# Fitting a minibinder to the FKBP-type domain of trigger factor

An aromatic hollow with a polar rim poses a double problem: a binder must fill the hollow with nonpolar side chains while satisfying the backbone groups and charges around it. Here the hollow belonged to the FKBP-type prolyl isomerase domain of trigger factor from Francisella tularensis subsp. novicida, and the binder was a helical protein of 92 residues. All structures and binding changes below came from computational modelling, and none was measured.

Target sequence: DDKVTIDFVGKKDGEAFEGGTANDTDVIIGSGQMIPGFEDGIIGMKKGEQKTITVTFPQDYQNKDLAGAETTFDITVKKIQQAELP

Starting binder: SLDDIIVELFRAANTKNPEILEKAFLIQEKRLAKLKMKSELYKEVVLKHFRKMRRMVKKYKKNPKKLKKVYAFIDFFLQLFFPPAAELYRKQ

Computed backbone of the complex, before any changes:
Amino acid sequence: DDKVTIDFVGKKDGEAFEGGTANDTDVIIGSGQMIPGFEDGIIGMKKGEQKTITVTFPQDYQNKDLAGAETTFDITVKKIQQAELP
Amino acid sequence: SLDDIIVELFRAANTKNPEILEKAFLIQEKRLAKLKMKSELYKEVVLKHFRKMRRMVKKYKKNPKKLKKVYAFIDFFLQLFFPPAAELYRKQ
């Protein structure tokens, strides 16, 4: 499981939505706990790389503005810290 | 469980009361620190996120406009990174 540090900007209908922007966010690749599509979109990215991924929120998502919404995330990989192998 | 910890944070955030939410983070951080998990690295990362969000609440608790944005971020973050817990909370 690798630790990846990212910046992301979540957008809906072409506009950044409130609360969907974060800098220097650490995520663990291989955890299997992130919303579907988000982790998969980050796999294979290299340090300094930018990518836009699409994430669809569940229909019963608590925030009605995002429920069932197709969103995009502009991801910037800041750092990759590979798990130390024995 | 981690799901129960996250559900309590969702519940506290939805009160829209920064004192309740800050205290909830402190409580759940202690629970998480004691929780046995398969990946200690993952636990450390989650603890770091909890502390960061708690500090955001503390920093902005007297600024209603920024606090509204902090709540939105916390709600979004918890749902993005903990979908099973988010589903559990929605079904309550």
């Amino acid at each position: 499981d690798d630790k990846v540090t990212i910046d992301f900007v979540g957008k809906k209908d072409g506009e950044a939505f409130e609360g969907g922007t974060a800098n220097d966010t650490d995520v663990i690749i291989g955890s299997g706990q992130m919303i579907p599509g988000f982790e998969d979109g980050i796999i294979g990215m290299k340090k300094g790389e930018q990518k836009t991924i699409t994430v669809t929120f569940p229909q019963d998502y608590q925030n009605k503005d995002l429920a069932g919404a197709e969103t995009t995330f502009d991801i910037t990989v800041k750092k990759i810290q590979q798990a130390e192998l024995p | 469980s981690l799901d129960d910890i996250i559900v309590e944070l969702f519940r506290a955030a939805n009160t829209k009361n920064p004192e309740i939410l800050e205290k909830a983070f402190l409580i759940q951080e202690k629970r998480l620190a004691k929780l046995k998990m398969k990946s200690e690295l993952y636990k450390e990362v989650v603890l770091k996120h909890f502390r960061k969000m708690r500090r955001m609440v503390k920093k902005y608790k007297k600024n209603p406009k920024k606090l509204k944005k902090v709540y939105a971020f916390i709600d979004f973050f918890l749902q993005l990174f903990f979908p099973p817990a988010a589903e559990l909370y929605r079904k309550q």

Initially, binder helix 3 lay along the target strand bearing D26 and I28. Helix 4 presented F76, L80 and F81 to a hydrophobic surface including target F8, M34, I35, F38, F57 and F73, and helix 5 reached target Q33 and D60. Each mutant was made from the incumbent, the best design up to that point, and compared with it.

## K68→Q

With K68→Q, the predicted complex stayed about as strong as before. The lysine on binder helix 4 only grazed target E18, and glutamine did likewise, suggesting that the positive charge contributed little. The starting design remained the incumbent.

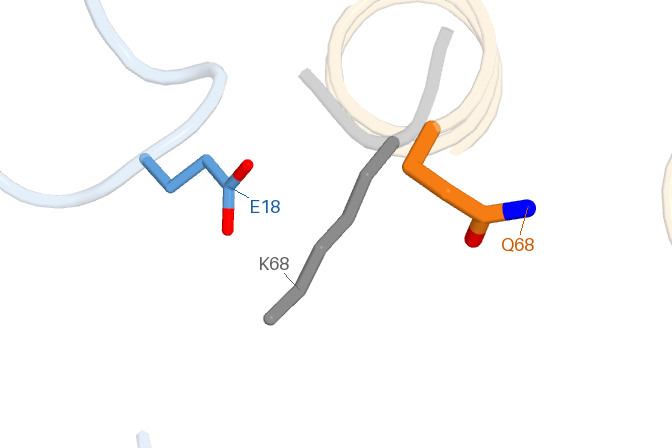
K68→Q beside target E18, with the old side chain gray, the new one orange and target residues blue. Throughout, dashed lines are the polar contacts of just the one model drawn; the discussion ignores those that don't recur across predictions.

## F76→M

The binder with F76→M was predicted to outbind the incumbent. The phenylalanine on helix 4 had touched target F8, F17, G19, G20, F57 and F73. Methionine kept F17, G19 and F57 and added Y61. Nearby, binder Q79 gained target F57, while binder L80 gained target F57 and F73 but lost F38.

A flexible thioether suits aromatic surroundings, and replacing the rigid ring may have let its neighbours settle more comfortably. M76 was carried forward.

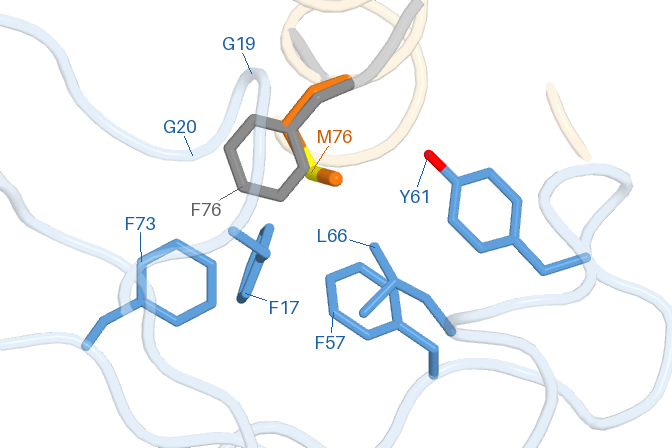
F76→M among target F17, G19, G20, F57, Y61 and F73.

## H49→R and M76→E

As I read the prediction, H49→R with M76→E was a large loss for binding. The mutant had no reliably modelled position on the target, so its contacts could not be read. In the incumbent, H49 on helix 3 rested against target T25 and D26 and hydrogen-bonded to the D26 backbone, while M76 sat among aromatic rings.

Burying a carboxylate there would be costly, making glutamate a plausible culprit, but neither substitution was tested alone. Both were dropped.

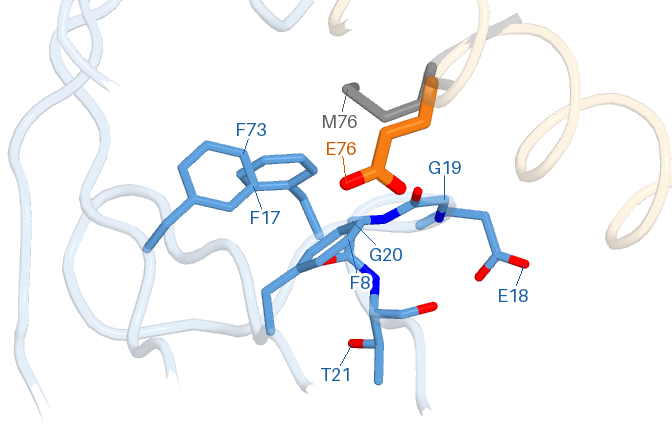
M76→E, with the mutant laid onto the earlier design's pose, near target F8, F17, G19, G20 and F73.

## L41→E

The computed verdict on L41→E was steady binding. Leucine on helix 3 leaned on target I28; glutamate kept that contact and also reached target A83. Its methylenes could presumably cover I28 while its charge stayed in water. Contacts around binder M76 shifted without evident benefit, and L41 was retained.

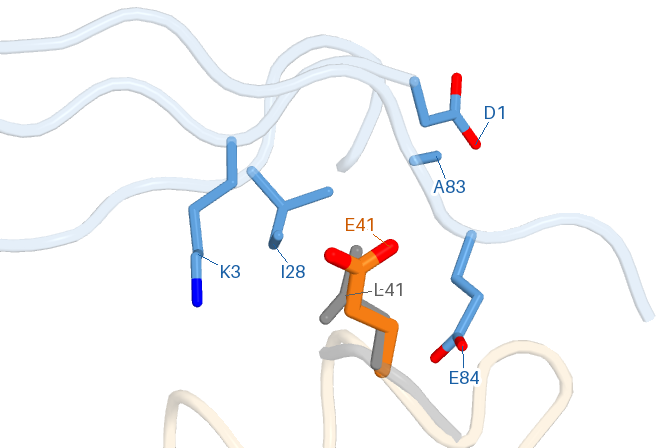
L41→E near target K3, I28 and A83.

## F81→M

The F81→M variant was predicted to bind the target better. Phenylalanine on helix 4 had contacted target F8, V27, M34 and F38, whereas methionine met only V27 and M34. Binder D75 gained contacts with target Y61 and Q62, including a hydrogen bond to Y61, although binder M76 lost target G19 and Y61 and binder L80 lost target F8.

The slimmer side chain may have allowed the helix to seat better, so a residue touching less of the target was not necessarily a poorer fit. This mutant became the incumbent.

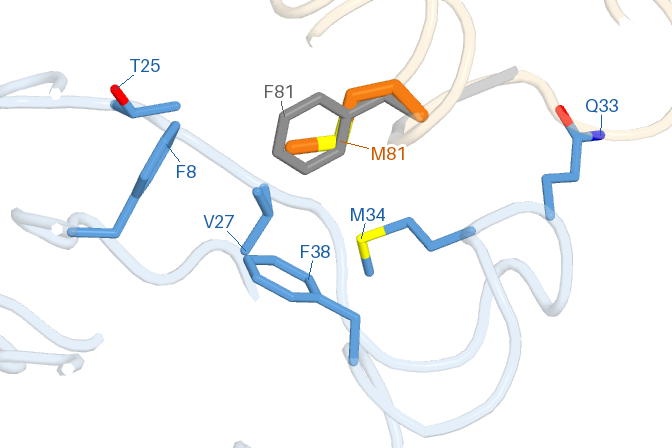
F81→M among target F8, V27, M34 and F38.

## Q79→P

Owing to Q79→P, the modelled complex weakened. Glutamine had lain against target F57, P58 and Y61, but proline reached only Y61. Binder D75 also lost its hold on target Y61, and binder H49 lost target T25. Proline has little reach and no amide hydrogen, so it probably both uncovered this rim and disturbed helix 4. Q79 stayed.

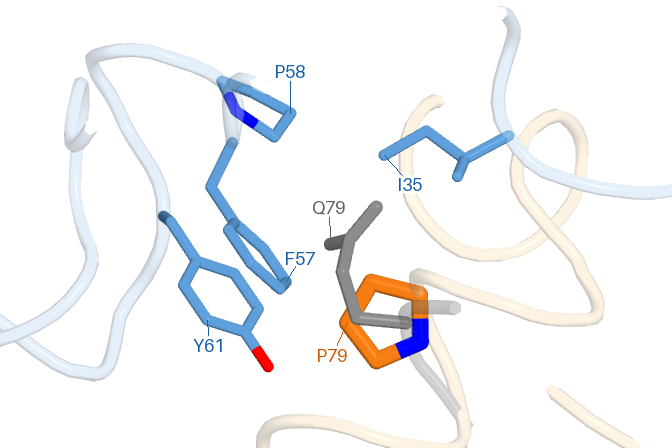
Q79→P beside target F57, P58 and Y61.

## L80→Y

The binder with L80→Y was predicted to underperform the incumbent by a wide margin. Like leucine, tyrosine contacted target I35 and F38 and formed a backbone-to-backbone hydrogen bond with I35. Further along helix 4, however, D75 lost its interactions with target Y61 and Q62.

The largely preserved local contacts did not explain so large a drop. A bulky ring with a hydroxyl may have been hard to accommodate in this nonpolar pocket. Leucine was kept.

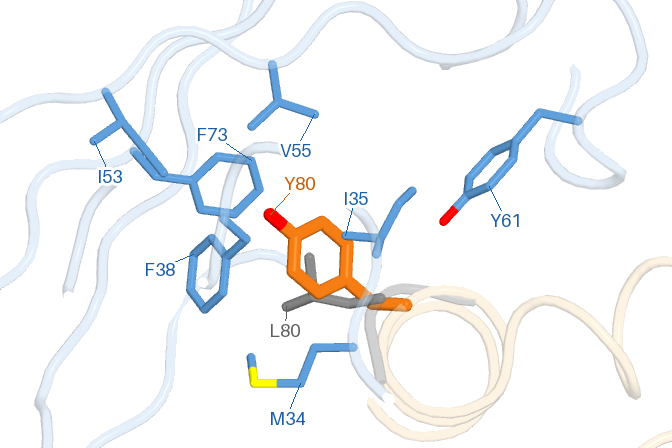
L80→Y among target M34, I35, F38, Y61 and F73.

## K69→L

To my eye, K69→L was a non-event for predicted binding. Both side chains on helix 4 rested against target E18, suggesting that the contact depended more on lysine's hydrocarbon stem than on its charge. Binder D75 lost some contact with target Y61, and the incumbent stood.

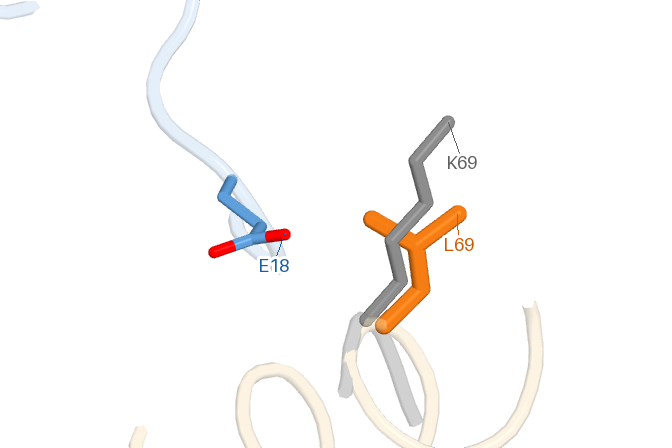
K69→L beside target E18.

## K68→D

For K68→D, the modelled verdict was again steady. Aspartate gave up lysine's faint contact with target E18 and found no lasting partner. That even a charge reversal passed unnoticed suggested that this position faced mostly solvent. It was not adopted.

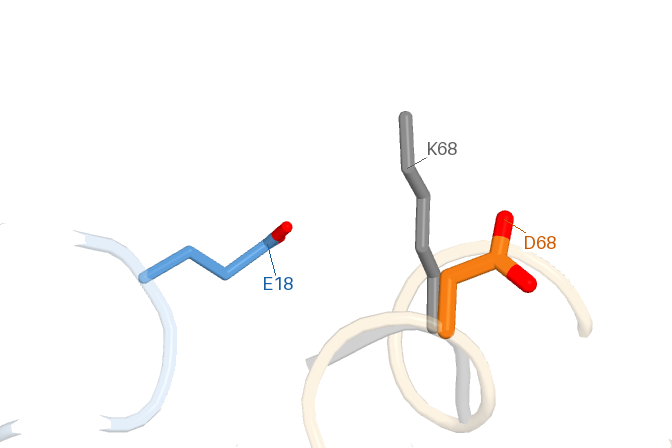
K68→D near target E18.

## K52→R and P83→A

The variant with K52→R and P83→A was expected to bind the target better. On helix 3, lysine had only brushed target N23 and D24, whereas arginine hydrogen-bonded to the backbone of both. On helix 5, proline had lain against target Q33, M34 and I35; alanine kept I35 and made a backbone-to-backbone hydrogen bond with Q33. Binder P84 gained target Q33 and binder L80 gained target F73, while binder D75 and M76 lost hydrogen bonds to target Y61.

Arginine offers several donors to backbone carbonyls, and replacing proline frees an amide hydrogen. Either could have helped, and the credit could not be divided. Both were carried forward.

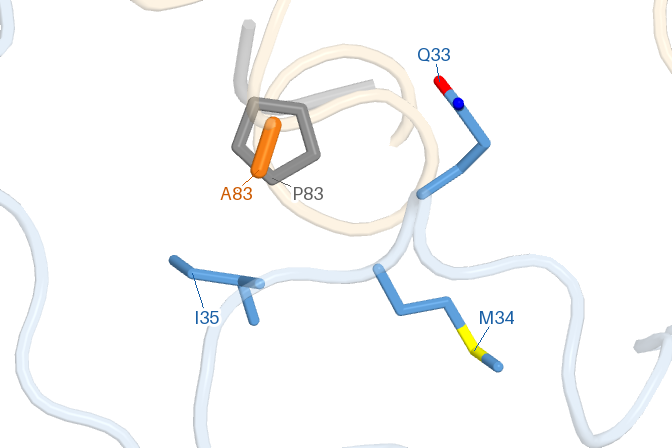
P83→A beside target Q33, M34 and I35.

## K68→Y and L80→Y

Owing to K68→Y and L80→Y together, the predicted complex weakened sharply. Binder Y68 made fuller contact with target E18 than lysine had. Binder Y80 kept the backbone bond to target I35 and contact with I35 and F73, but exchanged F8 and F38 for F57.

Since L80→Y alone had caused a similarly large predicted loss, it was the likelier cause. Neither substitution was kept.

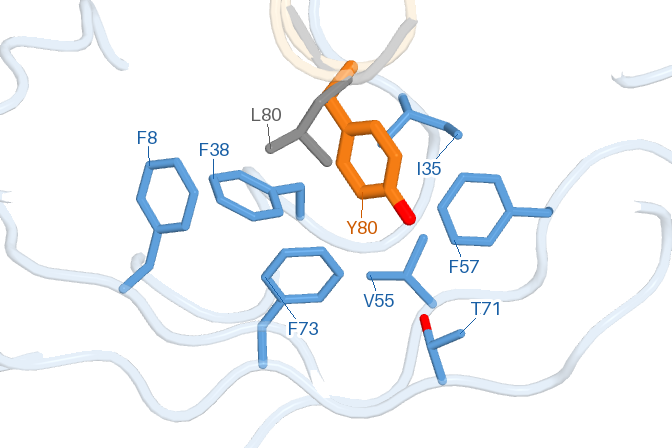
L80→Y among target F8, I35, F38, F57 and F73.

## Y89→A

The binder with Y89→A matched the incumbent in the prediction. Tyrosine on helix 5 had rested against target Q62, and alanine made no persistent contact. This peripheral pairing apparently added little, and the incumbent was unchanged.

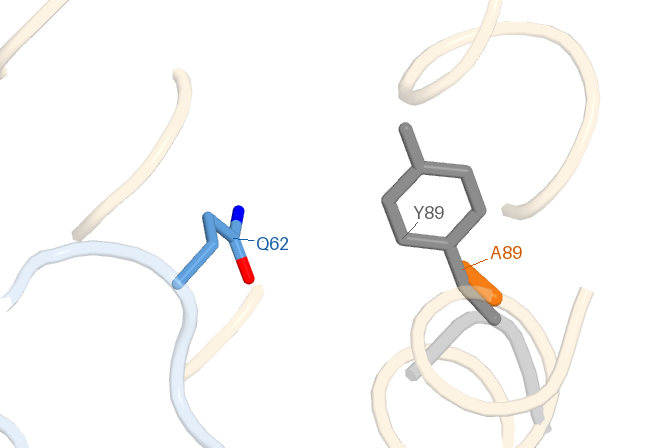
Y89→A near target Q62.

## Y89→H

I read Y89→H as neutral for modelled binding. Histidine offered a smaller, more polar ring, but it too failed to hold target Q62. This supported the view that the contact was dispensable. Y89 stayed.

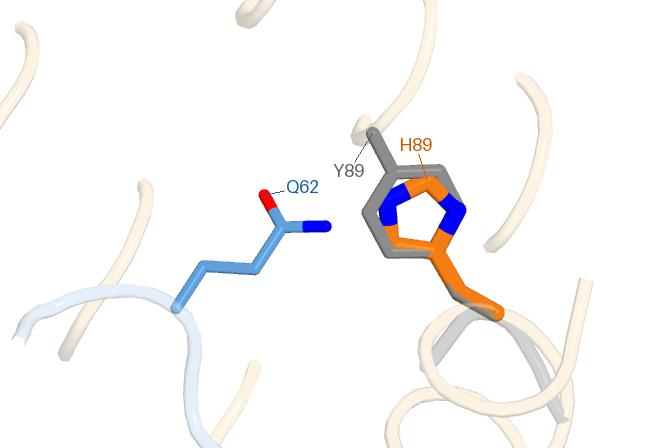
Y89→H near target Q62.

## A83→K

The predicted verdict on A83→K in the binder was little change. Lysine preserved the backbone bond to target Q33 and the contact with I35, and extended to target P36. Binder D75 and M76 regained hydrogen bonds to target Y61, yet these additions brought no clear advantage. The position evidently had room for a long side chain, but alanine was retained.

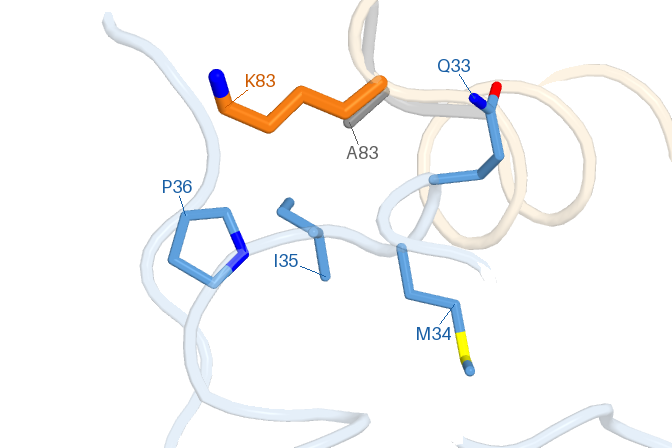
A83→K beside target Q33, I35 and P36.

## F77→V and A83→G

The variant with F77→V and A83→G was predicted to bind the target worse. Valine on helix 4 lost phenylalanine's contact with target T25. Glycine kept the backbone bond to target Q33 but no longer touched I35. Binder M76 also shifted, trading target F8 and G20 for G19 and Y61.

Both substitutions removed nonpolar surface and introduced residues less suited to helices, so either could have been responsible. Both were discarded.

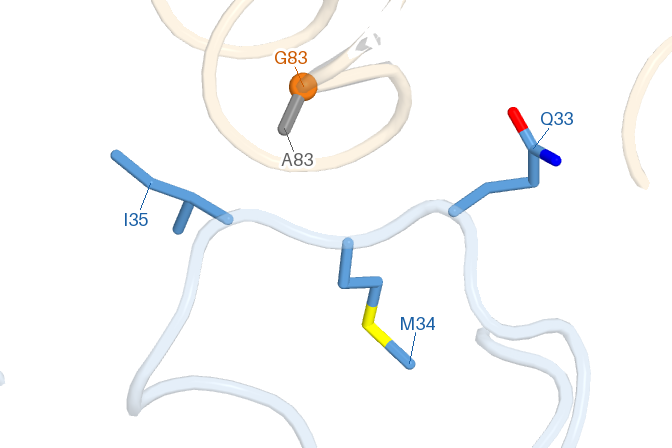
A83→G beside target Q33, M34 and I35.

## K69→H

With K69→H, the computed complex held about as before. Histidine kept lysine's contact with target E18 and added a hydrogen bond to it, while binder R90 gained target Y61. An exposed hydrogen bond competes with water, which may be why it earned little. K69 stayed.

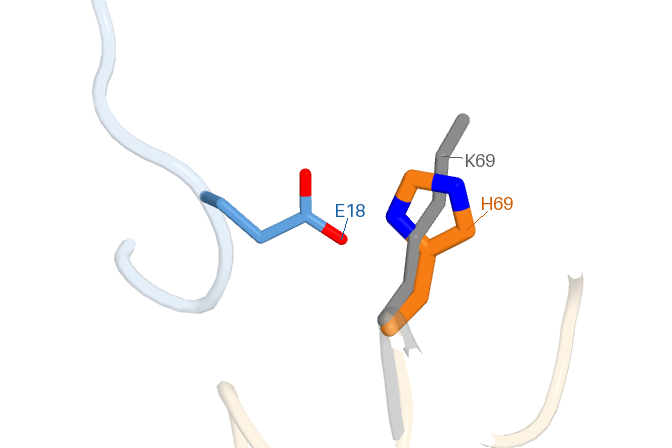
K69→H beside target E18.

## The resulting design and the site's preferences

The best design carried K52→R, F76→M, F81→M and P83→A. It was predicted to bind far better than the starting binder, with a confidently modelled interface.

Final binder: SLDDIIVELFRAANTKNPEILEKAFLIQEKRLAKLKMKSELYKEVVLKHFRRMRRMVKKYKKNPKKLKKVYAFIDMFLQLMFAPAAELYRKQ

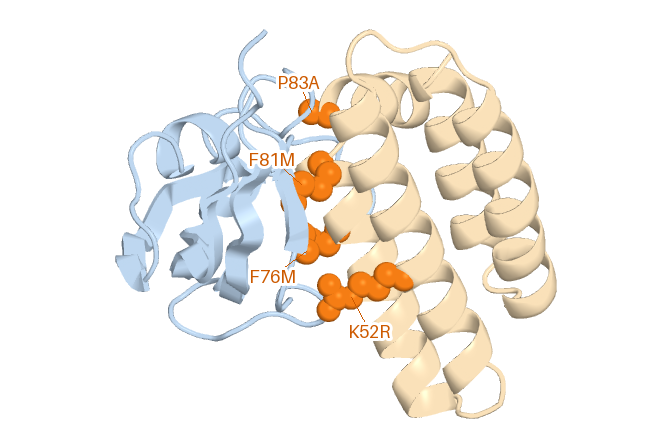
The whole final complex, with the target pale blue, the binder pale orange and side chains that differ from the start as orange spheres.

The predictions favored adaptable, nonpolar side chains at the centre. Methionine outperformed phenylalanine at binder position 76, among target F8, F17, F57 and F73, and at 81, against target V27 and M34. Leucine suited position 80, contacting target F8, I35, F38 and F73 while its backbone bonded to I35.

Around that core, they favored glutamine over proline at binder position 79, beside target Y61, and the pairing of arginine at 52 with alanine at 83, which engaged the target backbone at N23, D24 and Q33. Lysine also served at 83. Binder Y42 and V45 on target I28, and the salt bridges from binder K48 and R90 to target D26 and D60, were present in both the starting and final models but went untested. Binder positions 41, 68, 69 and 89 tolerated the single substitutions tried without predicted gain.

The predictions argued against tyrosine at binder position 80 and proline at 79. On the evidence of paired substitutions only, they also discouraged burying a charge at 76 while replacing H49, and trimming 77 and 83 together.